# Fitting an antibody to a charged loop surface on MA_4245

How do you grip a surface where exposed backbone and a few hydrophobic side chains lie among charges of both signs? That was the problem at this site on the UPF0251 protein MA_4245 from Methanosarcina acetivorans. Covering a polar group strips away its water, so a binder has to offer a suitable partner in return.

Target sequence: MKKCRGRPKCPRRVEQTPDITYFKPRGVPLSDLEVVSLTVEELEALRLVDIEGLRQEDAASRVGISRRAFWEDLKSARMKVAIALSKGKAIEIKGGNYIRAESSDINEDADT

Starting antibody Fv: VH: EVQLVESGGGLVQPGGSLRLSCAASGFTFDDPVSNWVRQAPGKGLEWVGQIRGKSSSYTTHYAESVKGRFTISRDDSKNSLYLQMNSLKTEDTAVYYCARYPSVYSRTDYWGQGTTVTVSS VL: DIVMTQTPLSLSVTPGQPASISCKSSQSLLFKGVDDLLNWVLQKPGQSPQRLIYEASDRDSGVPDRFSGSGSGTDFTLKISRVEAEDVGVYYCMQLIPPKTFGQGTKLEIK

Predicted complex (target, then binder):
């Protein structure tokens, strides 16, 4: 496995991947909708911060990237969701640069 | 409420041109897909084409029967939809409806009353 | 172009009896595995068309629950559990993958 070094974008460690990958407004045919592409690591960023409530630096460590890189993923994810909801677009979850993490990689989660 | 009013229909000879307009009122914030549909006398409905909104760069799609002859455009500042019909044929004789299908902010489809185009020598 | 085939093309029904209209498409309308892009549209005599059912099975606002849509992929059905006099008109299925197309229409009459 290649080590994560700054210039190529580092793979993000994600703990969950979705089985349901499409979200759309009801009553508007998908063929008439624009589609916002949300990457798997962008969804993970939303989950760790906006659902699980981690601080961004803690979430970045868990994902295996810098705080700045994580902030960029989170900002992108939030913008994409806001655009989709406010402009009536579909969301498709696909792609990204990630590695599936095992839950055993999370060592000190229970005592804080 | 939302209203759609078509105009510009009339009698024209084969090979001629005609421009239909559809004026809309009562729209709120959304970016709808706008459609032209026609109905020949005593016949069923036929989709003519559509134009997407600004966020989709106003891309258009056409039925094969009209492709290359008809052009759909819109002017969002006038809340208006247009159908430019060129090289008209007798089979283009129909009532022409403009229609807007539901969007996120408006769940009801809207249809105008129709405008009649007659292509006859 | 996707061809939409309706059967029957004409239907004469005694009030209170059920009615069923079939619509078959030449290609699957289950778009991206998510959305069956099929509407049912009614044109009552002397009126502009109006949507009844969207996404194959969802009733539009104000449509009575005696109307139901079903099916997926290529085979779709509109059912009216008890036909009433106000239901007369021409029923179209419409597929929404551009270029969009209608079925031939089914004229419903009361006998």
């Amino acid at each position: 496995m290649k080590k994560c070094r700054g210039r190529p974008k580092c793979p993000r460690r994600v703990e969950q991947t979705p089985d349901i990958t499409y979200f759309k407004p009801r009553g508007v045919p998908l063929s008439d909708l624009e589609v916002v592409s949300l990457t798997v690591e962008e969804l993970e960023a939303l989950r760790l911060v906006d659902i699980e409530g981690l601080r961004q630096e803690d979430a970045a460590s868990r994902v295996g990237i810098s705080r700045r890189a994580f902030w960029e993923d989170l900002k992108s994810a939030r913008m994409k969701v806001a655009i989709a909801l406010s402009k009536g677009k579909a969301i498709e979850i696909k792609g990204g640069n990630y590695i599936r993490a095992e839950s055993s990689d999370i060592n000190e989660d229970a005592d804080t | 409420e939302v209203q759609l009013v078509e105009s510009g229909g009339g009698l024209v000879q084969p090979g001629g041109s005609l421009r239909l307009s559809c004026a809309a009122s009562g729209f709120t914030f959304d970016d709808p897909v706008s459609n032209w549909v026609r109905q020949a006398p005593g016949k069923g409905l036929e989709w003519v084409g559509q134009i997407r909104g600004k966020s989709s760069s106003y891309t258009t799609h056409y039925a094969e029967s009209v492709k290359g002859r008809f052009t759909i455009s819109r002017d969002d500042s006038k809340n208006s939809l247009y159908l430019q019909m060129n090289s008209l044929k007798t089979e283009d004789t129909a009532v022409y409806y403009c229609a807007r299908y539901p969007s996120v902010y408006s769940r009801t489809d809207y249809w105008g009353q129709g405008t009649t185009v007659t292509v006859s020598s | 172009d996707i061809v939409m085939t309706q059967t029957p093309l004409s239907l004469s029904v005694t009030p209170g009896q059920p009615a069923s209209i079939s619509c078959k498409s030449s290609q699957s309308l289950l778009f991206k595995g998510v959305d069956d892009l099929l509407n049912w549209v009614l044109q009552k005599p002397g009126q502009s068309p109006q949507r009844l059912i969207y996404e194959a099975s969802d009733r539009d606002s104000g449509v009575p629950d005696r109307f139901s849509g079903s099916g997926s992929g290529t085979d779709f059905t509109l059912k009216i559990s008890r036909v009433e006099a106000e239901d007369v008109g021409v029923y179209y299925c419409m597929q929404l993958i551009p270029p969009k197309t209608f079925g031939q229409g089914t004229k419903l009459e009361i006998k």

Numbering runs sequentially along each chain, without an antibody scheme. All structures and binding outcomes here were computed, not measured. A script chose the swaps, applying each set to the best design so far, which I'll call the reference.

## Light-chain loops and the polar rim

The first variant carried light-chain D35Q/Y54H. Asp35, in CDR-L1, packed against target Lys24 and Leu30, forming a salt bridge with the former and a hydrogen bond to the latter's backbone. Framework Tyr54 rested on target Gly27. The new sequence was predicted to bind about as tightly, so the reference stayed. Gln35 kept the backbone bond without the salt bridge, and His54 still met Gly27. Heavy-chain contacts also shifted, which may have masked a cost.

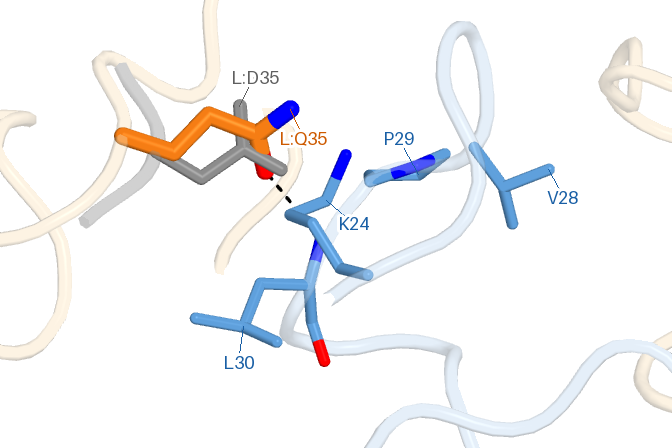
Light-chain D35Q near target Lys24, Val28, Pro29 and Leu30, with the old side chain gray, the new one orange and the target blue. Dashes in these pictures mark polar contacts in a single prediction; the description keeps to bonds found in a majority of the models.

Light-chain D58W replaced a CDR-L2 aspartate that formed a salt bridge with target Arg26. Its computed binding was judged equivalent, and it was not kept. Trp58 lay against the same arginine, so packing may have made up for the lost charge pair.

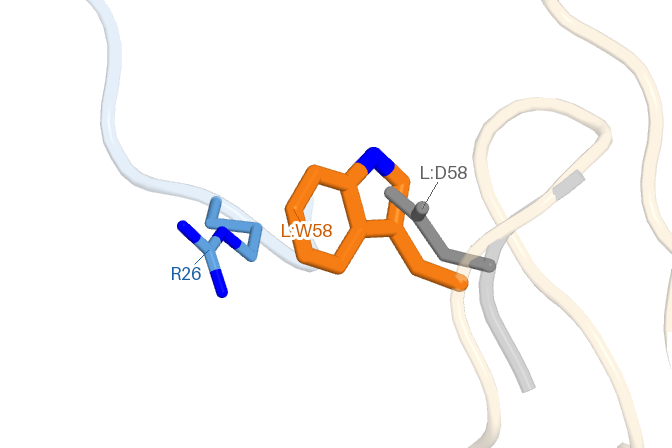
Light-chain D58W beside target Arg26.

Light-chain D35F put an aromatic ring in place of the aspartate holding target Lys24 and Leu30. If I had to sum up the prediction briefly, it'd be much worse. No reliable complex emerged. Phenylalanine cannot hydrogen-bond through its side chain, and I suspect its rigid bulk fitted poorly where glutamine had been tolerated.

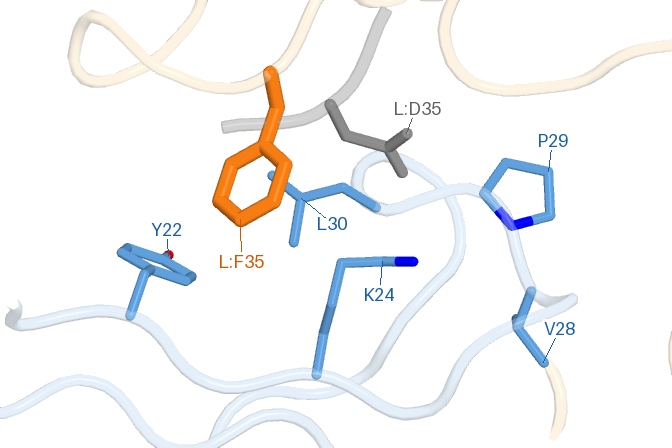
Light-chain D35F among target Tyr22, Lys24, Val28, Pro29 and Leu30.

Heavy-chain Y105F removed a CDR-H3 hydroxyl that bonded to the backbone of target Ser86. Modelled binding was essentially unchanged, and the reference stood. Phe105 leaned against Ser86 instead, suggesting that the hydrogen bond was dispensable.

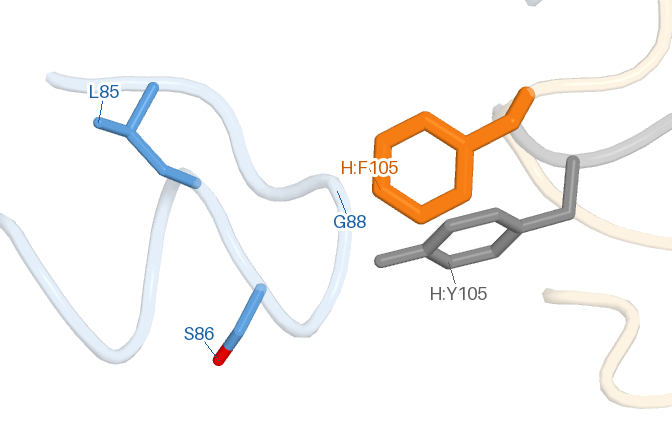
Heavy-chain Y105F near target Leu85, Ser86 and Gly88.

## Around target Leu30 and Asp32

Light-chain K100L replaced the CDR-L3 lysine paired with target Asp32. Against the reference, its predicted binding came out equivalent, and it was set aside. Leu100 made no lasting contact, and heavy-chain Arg52 also let go of Asp32. The salt bridge may have been worth little once the cost of shedding water was paid.

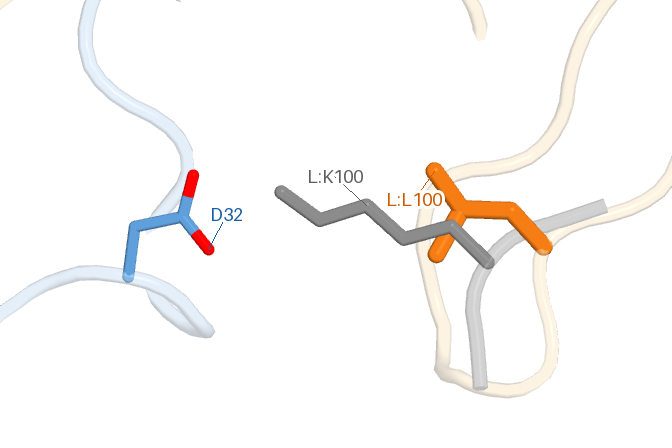
Light-chain K100L beside target Asp32.

The next variant combined heavy-chain V33N with light-chain K32D. Heavy-chain Val33 sat against target Asp32, while light-chain Lys32 touched target Tyr22 and Leu30 and hydrogen-bonded to the tyrosine. In short, the prediction was far worse. With no trustworthy arrangement to inspect, I couldn't say whether the polar asparagine, the charge reversal or both were responsible.

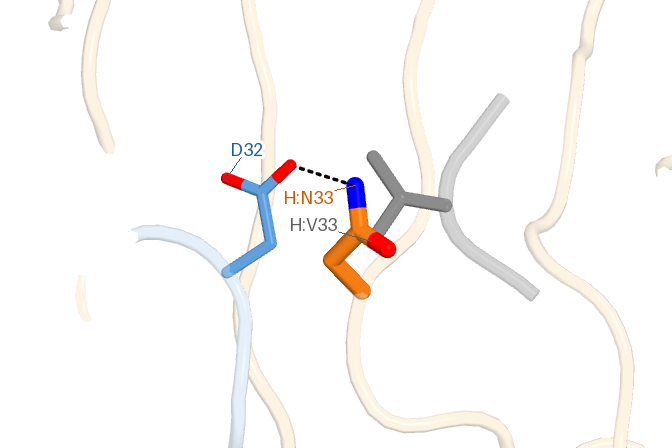
Heavy-chain V33N beside target Asp32.

Light-chain D35R reversed the charge of the aspartate that contacted target Lys24 and Leu30. This sequence was predicted to bind more tightly and became the reference. Arg35 only grazed Lys24, while heavy-chain Tyr101 gained contacts with target Val28 and Asp32, and heavy-chain Arg52 moved a backbone bond from target Asp32 to Leu33. The local contacts didn't explain the gain. Possibly the flexible arginine turned toward solvent and let the antibody settle differently.

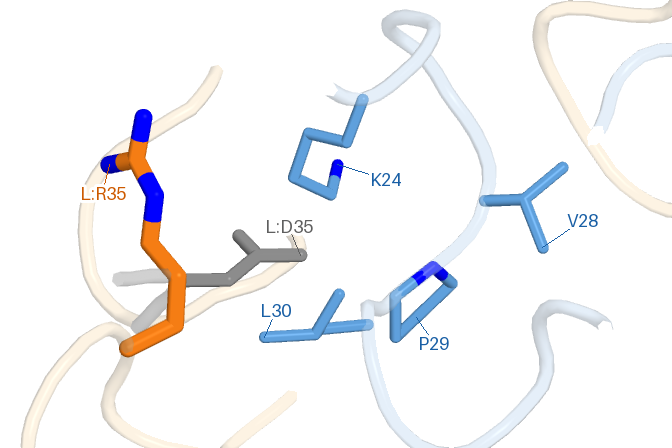
Light-chain D35R near target Lys24, Val28, Pro29 and Leu30.

Heavy-chain Q50Y enlarged a CDR-H2 residue that had no persistent contact with the target. Its computed binding was judged far worse, and the complex could not be placed with confidence. Position 50 commonly lines the floor of an antibody's binding site, so a ring there may have crowded the residues that did make contact.

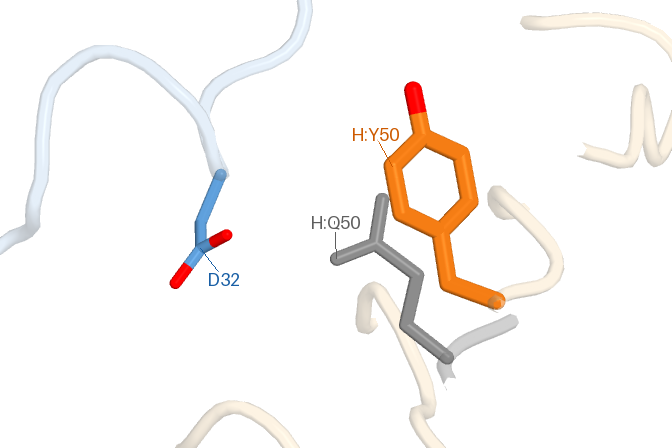
Heavy-chain Q50Y near target Asp32.

Light-chain V34M/R35W changed two CDR-L1 neighbours: Val34, nestled against target Tyr22 and Leu30, and Arg35, just brushing target Lys24. My short verdict on the prediction would be much worse. No dependable binding mode was found. This echoed D35F and hinted that position 35 disfavoured aromatics, although the longer methionine could also have been at fault.

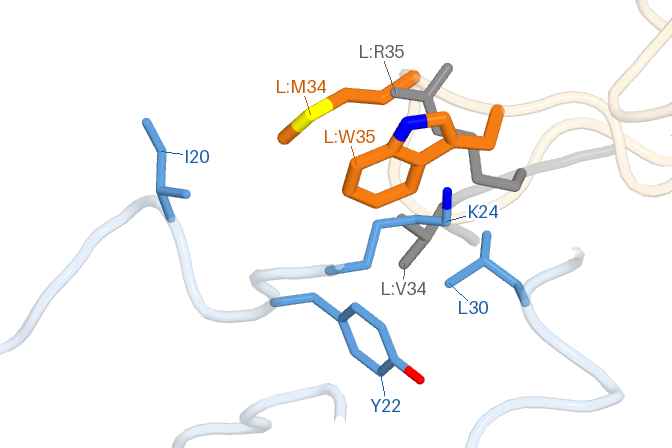
Light-chain V34M/R35W among target Ile20, Tyr22, Lys24 and Leu30.

Light-chain F31S exchanged the CDR-L1 ring covering target Leu30 and Ser31 for a small polar group. The sequence was predicted to bind far more loosely and gave no convincing complex. Serine probably could not replace the broad hydrophobic face presented to the leucine.

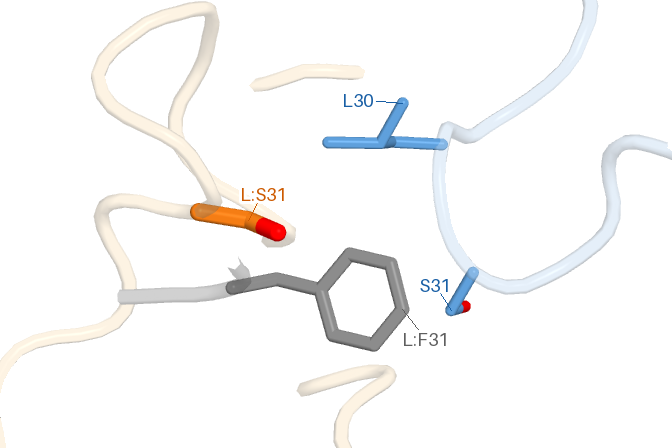
Light-chain F31S beside target Leu30 and Ser31.

Heavy-chain V104P came together with light-chain F31Y. In the reference, Val104 of CDR-H3 touched target Lys87, and Phe31 covered target Leu30 and Ser31. Modelled binding was judged better, and both swaps were carried forward.

Light-chain Tyr31 preserved the ring's packing, while heavy-chain Pro104 only skimmed target Gly88. Elsewhere on the heavy chain, Phe29 reached target Gly88, Tyr101 reached target Pro29, and Val33 formed a backbone-to-backbone hydrogen bond with target Asp32. Proline may have stiffened CDR-H3 in a useful shape, but neither swap was tested alone, so neither can take the credit.

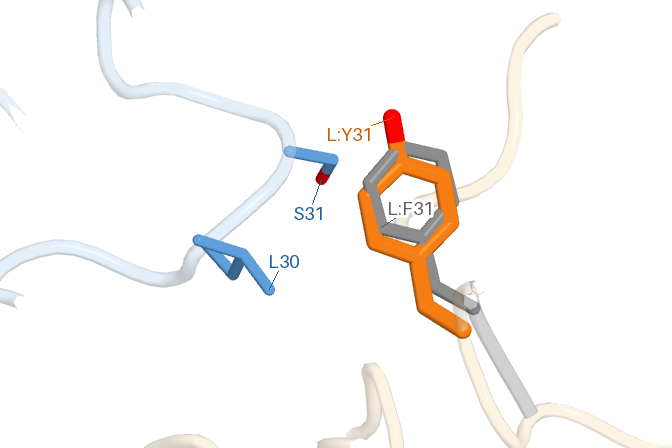
Light-chain F31Y beside target Leu30 and Ser31.

## The heavy chain along target Ser31 to Glu34

Heavy-chain R52F replaced a CDR-H2 arginine that bonded to the backbone of target Ser31 and Leu33 and formed a salt bridge with target Glu34. Put briefly, the predicted result was far worse. Phe52 merely rested on target Asp32, and heavy-chain Asp31 lost its contacts with target Glu34 and Lys89. New contacts from heavy-chain Ser55 and Ser56 to Glu34 didn't compensate. The likely lesson was that this acidic stretch of exposed backbone needed arginine's charge and multiple donors.

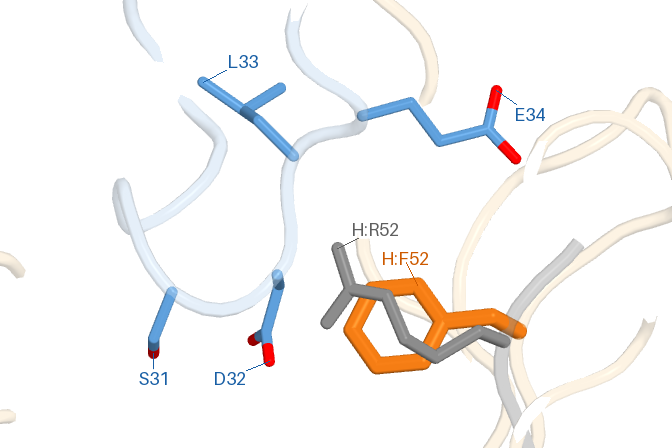
Heavy-chain R52F along target Ser31, Asp32, Leu33 and Glu34.

Heavy-chain V33R placed a positive charge at the CDR-H1 position that both packed against target Asp32 and bonded to its backbone. The sequence was expected to bind much more loosely, and its placement on the target was unreliable. Arginine opposite aspartate looked attractive on paper, but such a close backbone approach probably left room only for a compact side chain.

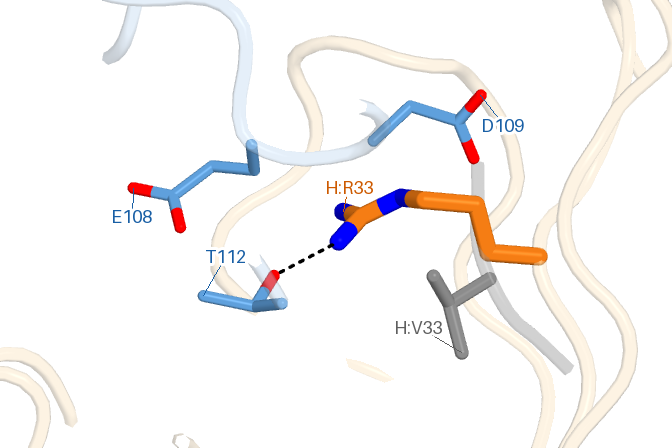
Heavy-chain V33R with target Glu108, Asp109 and Thr112, the old binder laid onto the new pose.

## CDR-H3, CDR-H1 and the target's basic residues

Heavy-chain Y101F/R107E changed two CDR-H3 residues. Tyr101 lay across target Val28, Pro29 and Asp32 and hydrogen-bonded to the aspartate, while Arg107 pressed against the like charge of target Arg26. Predicted binding was judged equivalent, so the pair was not adopted. Phe101 held no stable contact, Glu107 scarcely reached Arg26, and other heavy-chain contacts rearranged. A neutral pair like this could have concealed opposing effects.

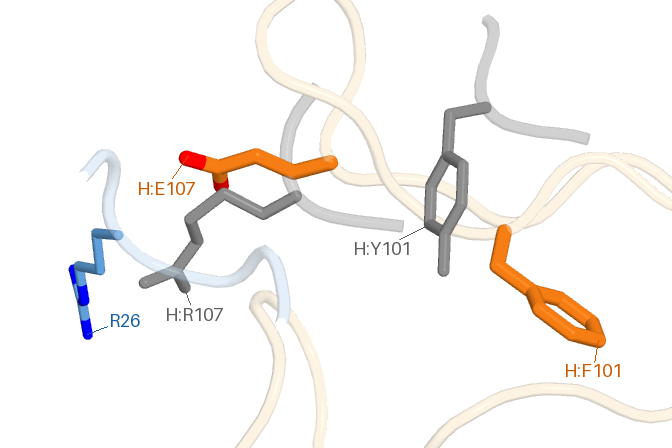
Heavy-chain Y101F/R107E with target Arg26, the old binder laid onto the new pose.

Heavy-chain R107E was then tried alone, again replacing the arginine next to target Arg26. In a word, the prediction was better, though only slightly, and this became the reference. Glu107 formed a salt bridge with Arg26, plausibly turning repulsion into attraction. By comparison, losing the hydroxyl of heavy-chain Tyr101 seemed to have cancelled this small benefit in the previous variant.

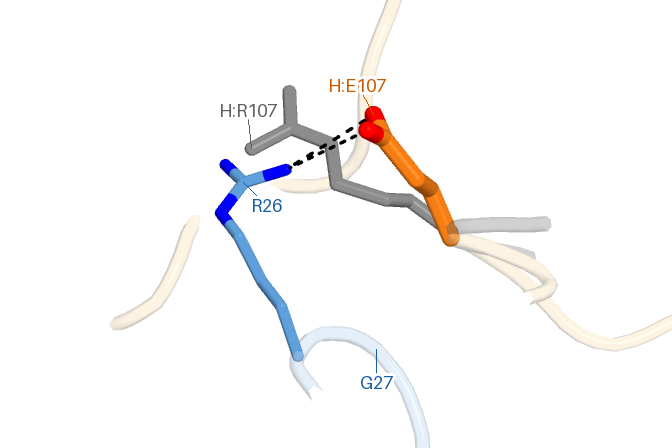
Heavy-chain R107E near target Arg26 and Gly27.

Heavy-chain D30S removed a CDR-H1 carboxylate paired with target Lys87. The sequence was modelled as binding with much the same tightness and was not retained. Ser30 found no regular partner, and the bridge from heavy-chain Glu107 to target Arg26 disappeared too. New contacts from heavy-chain Pro32, Gly53 and Tyr105 to target Val28, Glu34 and Gly88, respectively, may have offset those losses.

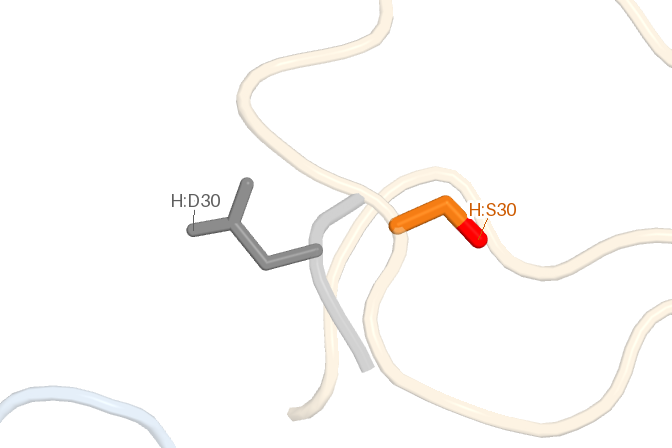
Heavy-chain D30S, the old binder laid onto the new pose, with no target residue close enough to draw.

Heavy-chain D31S/Y105F altered Asp31, which touched target Glu34 and formed a salt bridge with target Lys89, and Tyr105, by then only glancing off target Leu85 and Ser86. Computed binding was judged slightly worse. Ser31 of the heavy chain made no consistent contact, and although Phe105 packed along target Ser86 to Gly88, heavy-chain Ser55 and Glu107 lost interactions. Since Y105F had been neutral earlier, I suspected D31S, but that earlier test used a different reference.

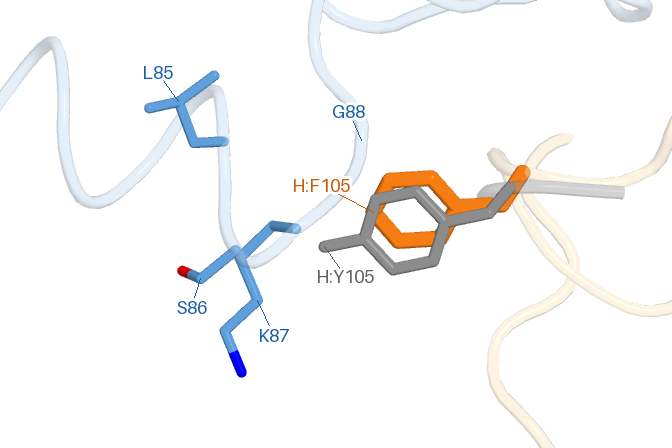
Heavy-chain Y105F along target Leu85, Ser86, Lys87 and Gly88.

Heavy-chain P102G replaced a CDR-H3 proline that had no sustained contact with the target. My one-word summary of the prediction would be worse. Gly102 made none either, yet heavy-chain Asp31 and Arg52 lost contacts with target Glu34, and heavy-chain Ser55 traded its hydrogen bond to target Lys89 for one to Glu34. Glycine probably loosened a loop that helped position its neighbours.

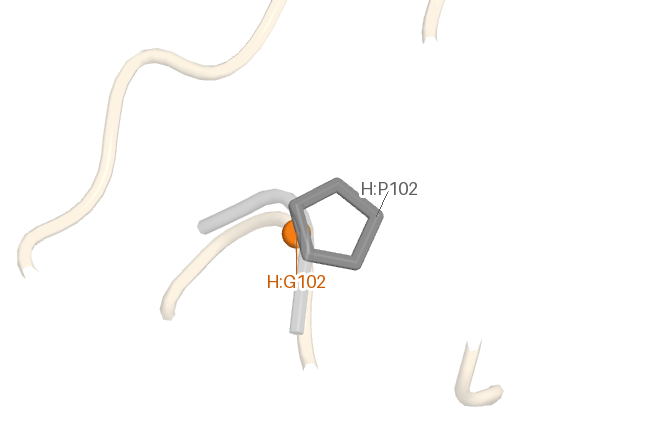
Heavy-chain P102G, with no target residue close enough to draw.

## The interface as a whole

The best design carried light-chain F31Y/D35R and heavy-chain V104P/R107E. It was predicted to bind far better than the starting antibody, though confidence in its modelled interface was only moderate.

Final sequence: VH: EVQLVESGGGLVQPGGSLRLSCAASGFTFDDPVSNWVRQAPGKGLEWVGQIRGKSSSYTTHYAESVKGRFTISRDDSKNSLYLQMNSLKTEDTAVYYCARYPSPYSETDYWGQGTTVTVSS VL: DIVMTQTPLSLSVTPGQPASISCKSSQSLLYKGVRDLLNWVLQKPGQSPQRLIYEASDRDSGVPDRFSGSGSGTDFTLKISRVEAEDVGVYYCMQLIPPKTFGQGTKLEIK

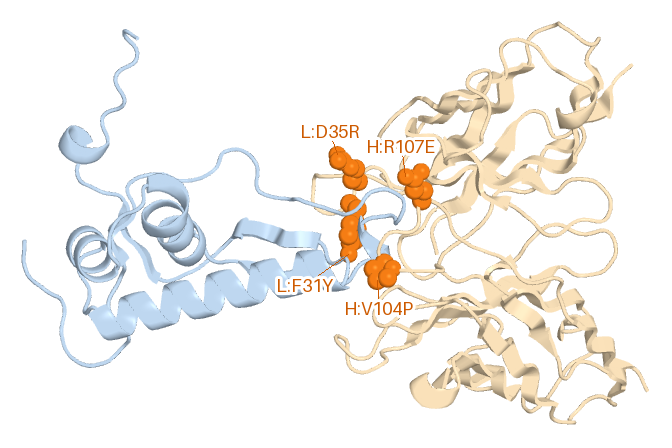
The whole final complex, with the target pale blue, the binder pale orange and side chains that differ from the start as orange spheres.

The predictions favoured a binder that gripped target Tyr22 to Glu34 with both chains. On the light chain, that meant an aromatic ring at 31 over target Leu30 and Ser31, with Lys32 and Val34 against target Tyr22. Position 35 did best with arginine, and target Lys24 still had an acidic partner in light-chain Glu55.

On the heavy chain, they favoured compact valine at 33 against target Asp32, arginine at 52 for the nearby target backbone and Glu34, and probably tyrosine at 101. Proline at 102 appeared to support the loop, while proline at 104 was only ever tested alongside light-chain F31Y. Glutamate at 107, facing target Arg26, added a little.

The swaps to avoid were aromatics at light-chain 35 or heavy-chain 50 and 52, a small polar residue at light-chain 31, a long charged one at heavy-chain 33, and glycine at heavy-chain 102. Salt bridges from light-chain 58 and 100 and heavy-chain 30 could each be given up at little predicted cost, so I would protect shape, ring packing and the central backbone hydrogen bonds before adding charge pairs.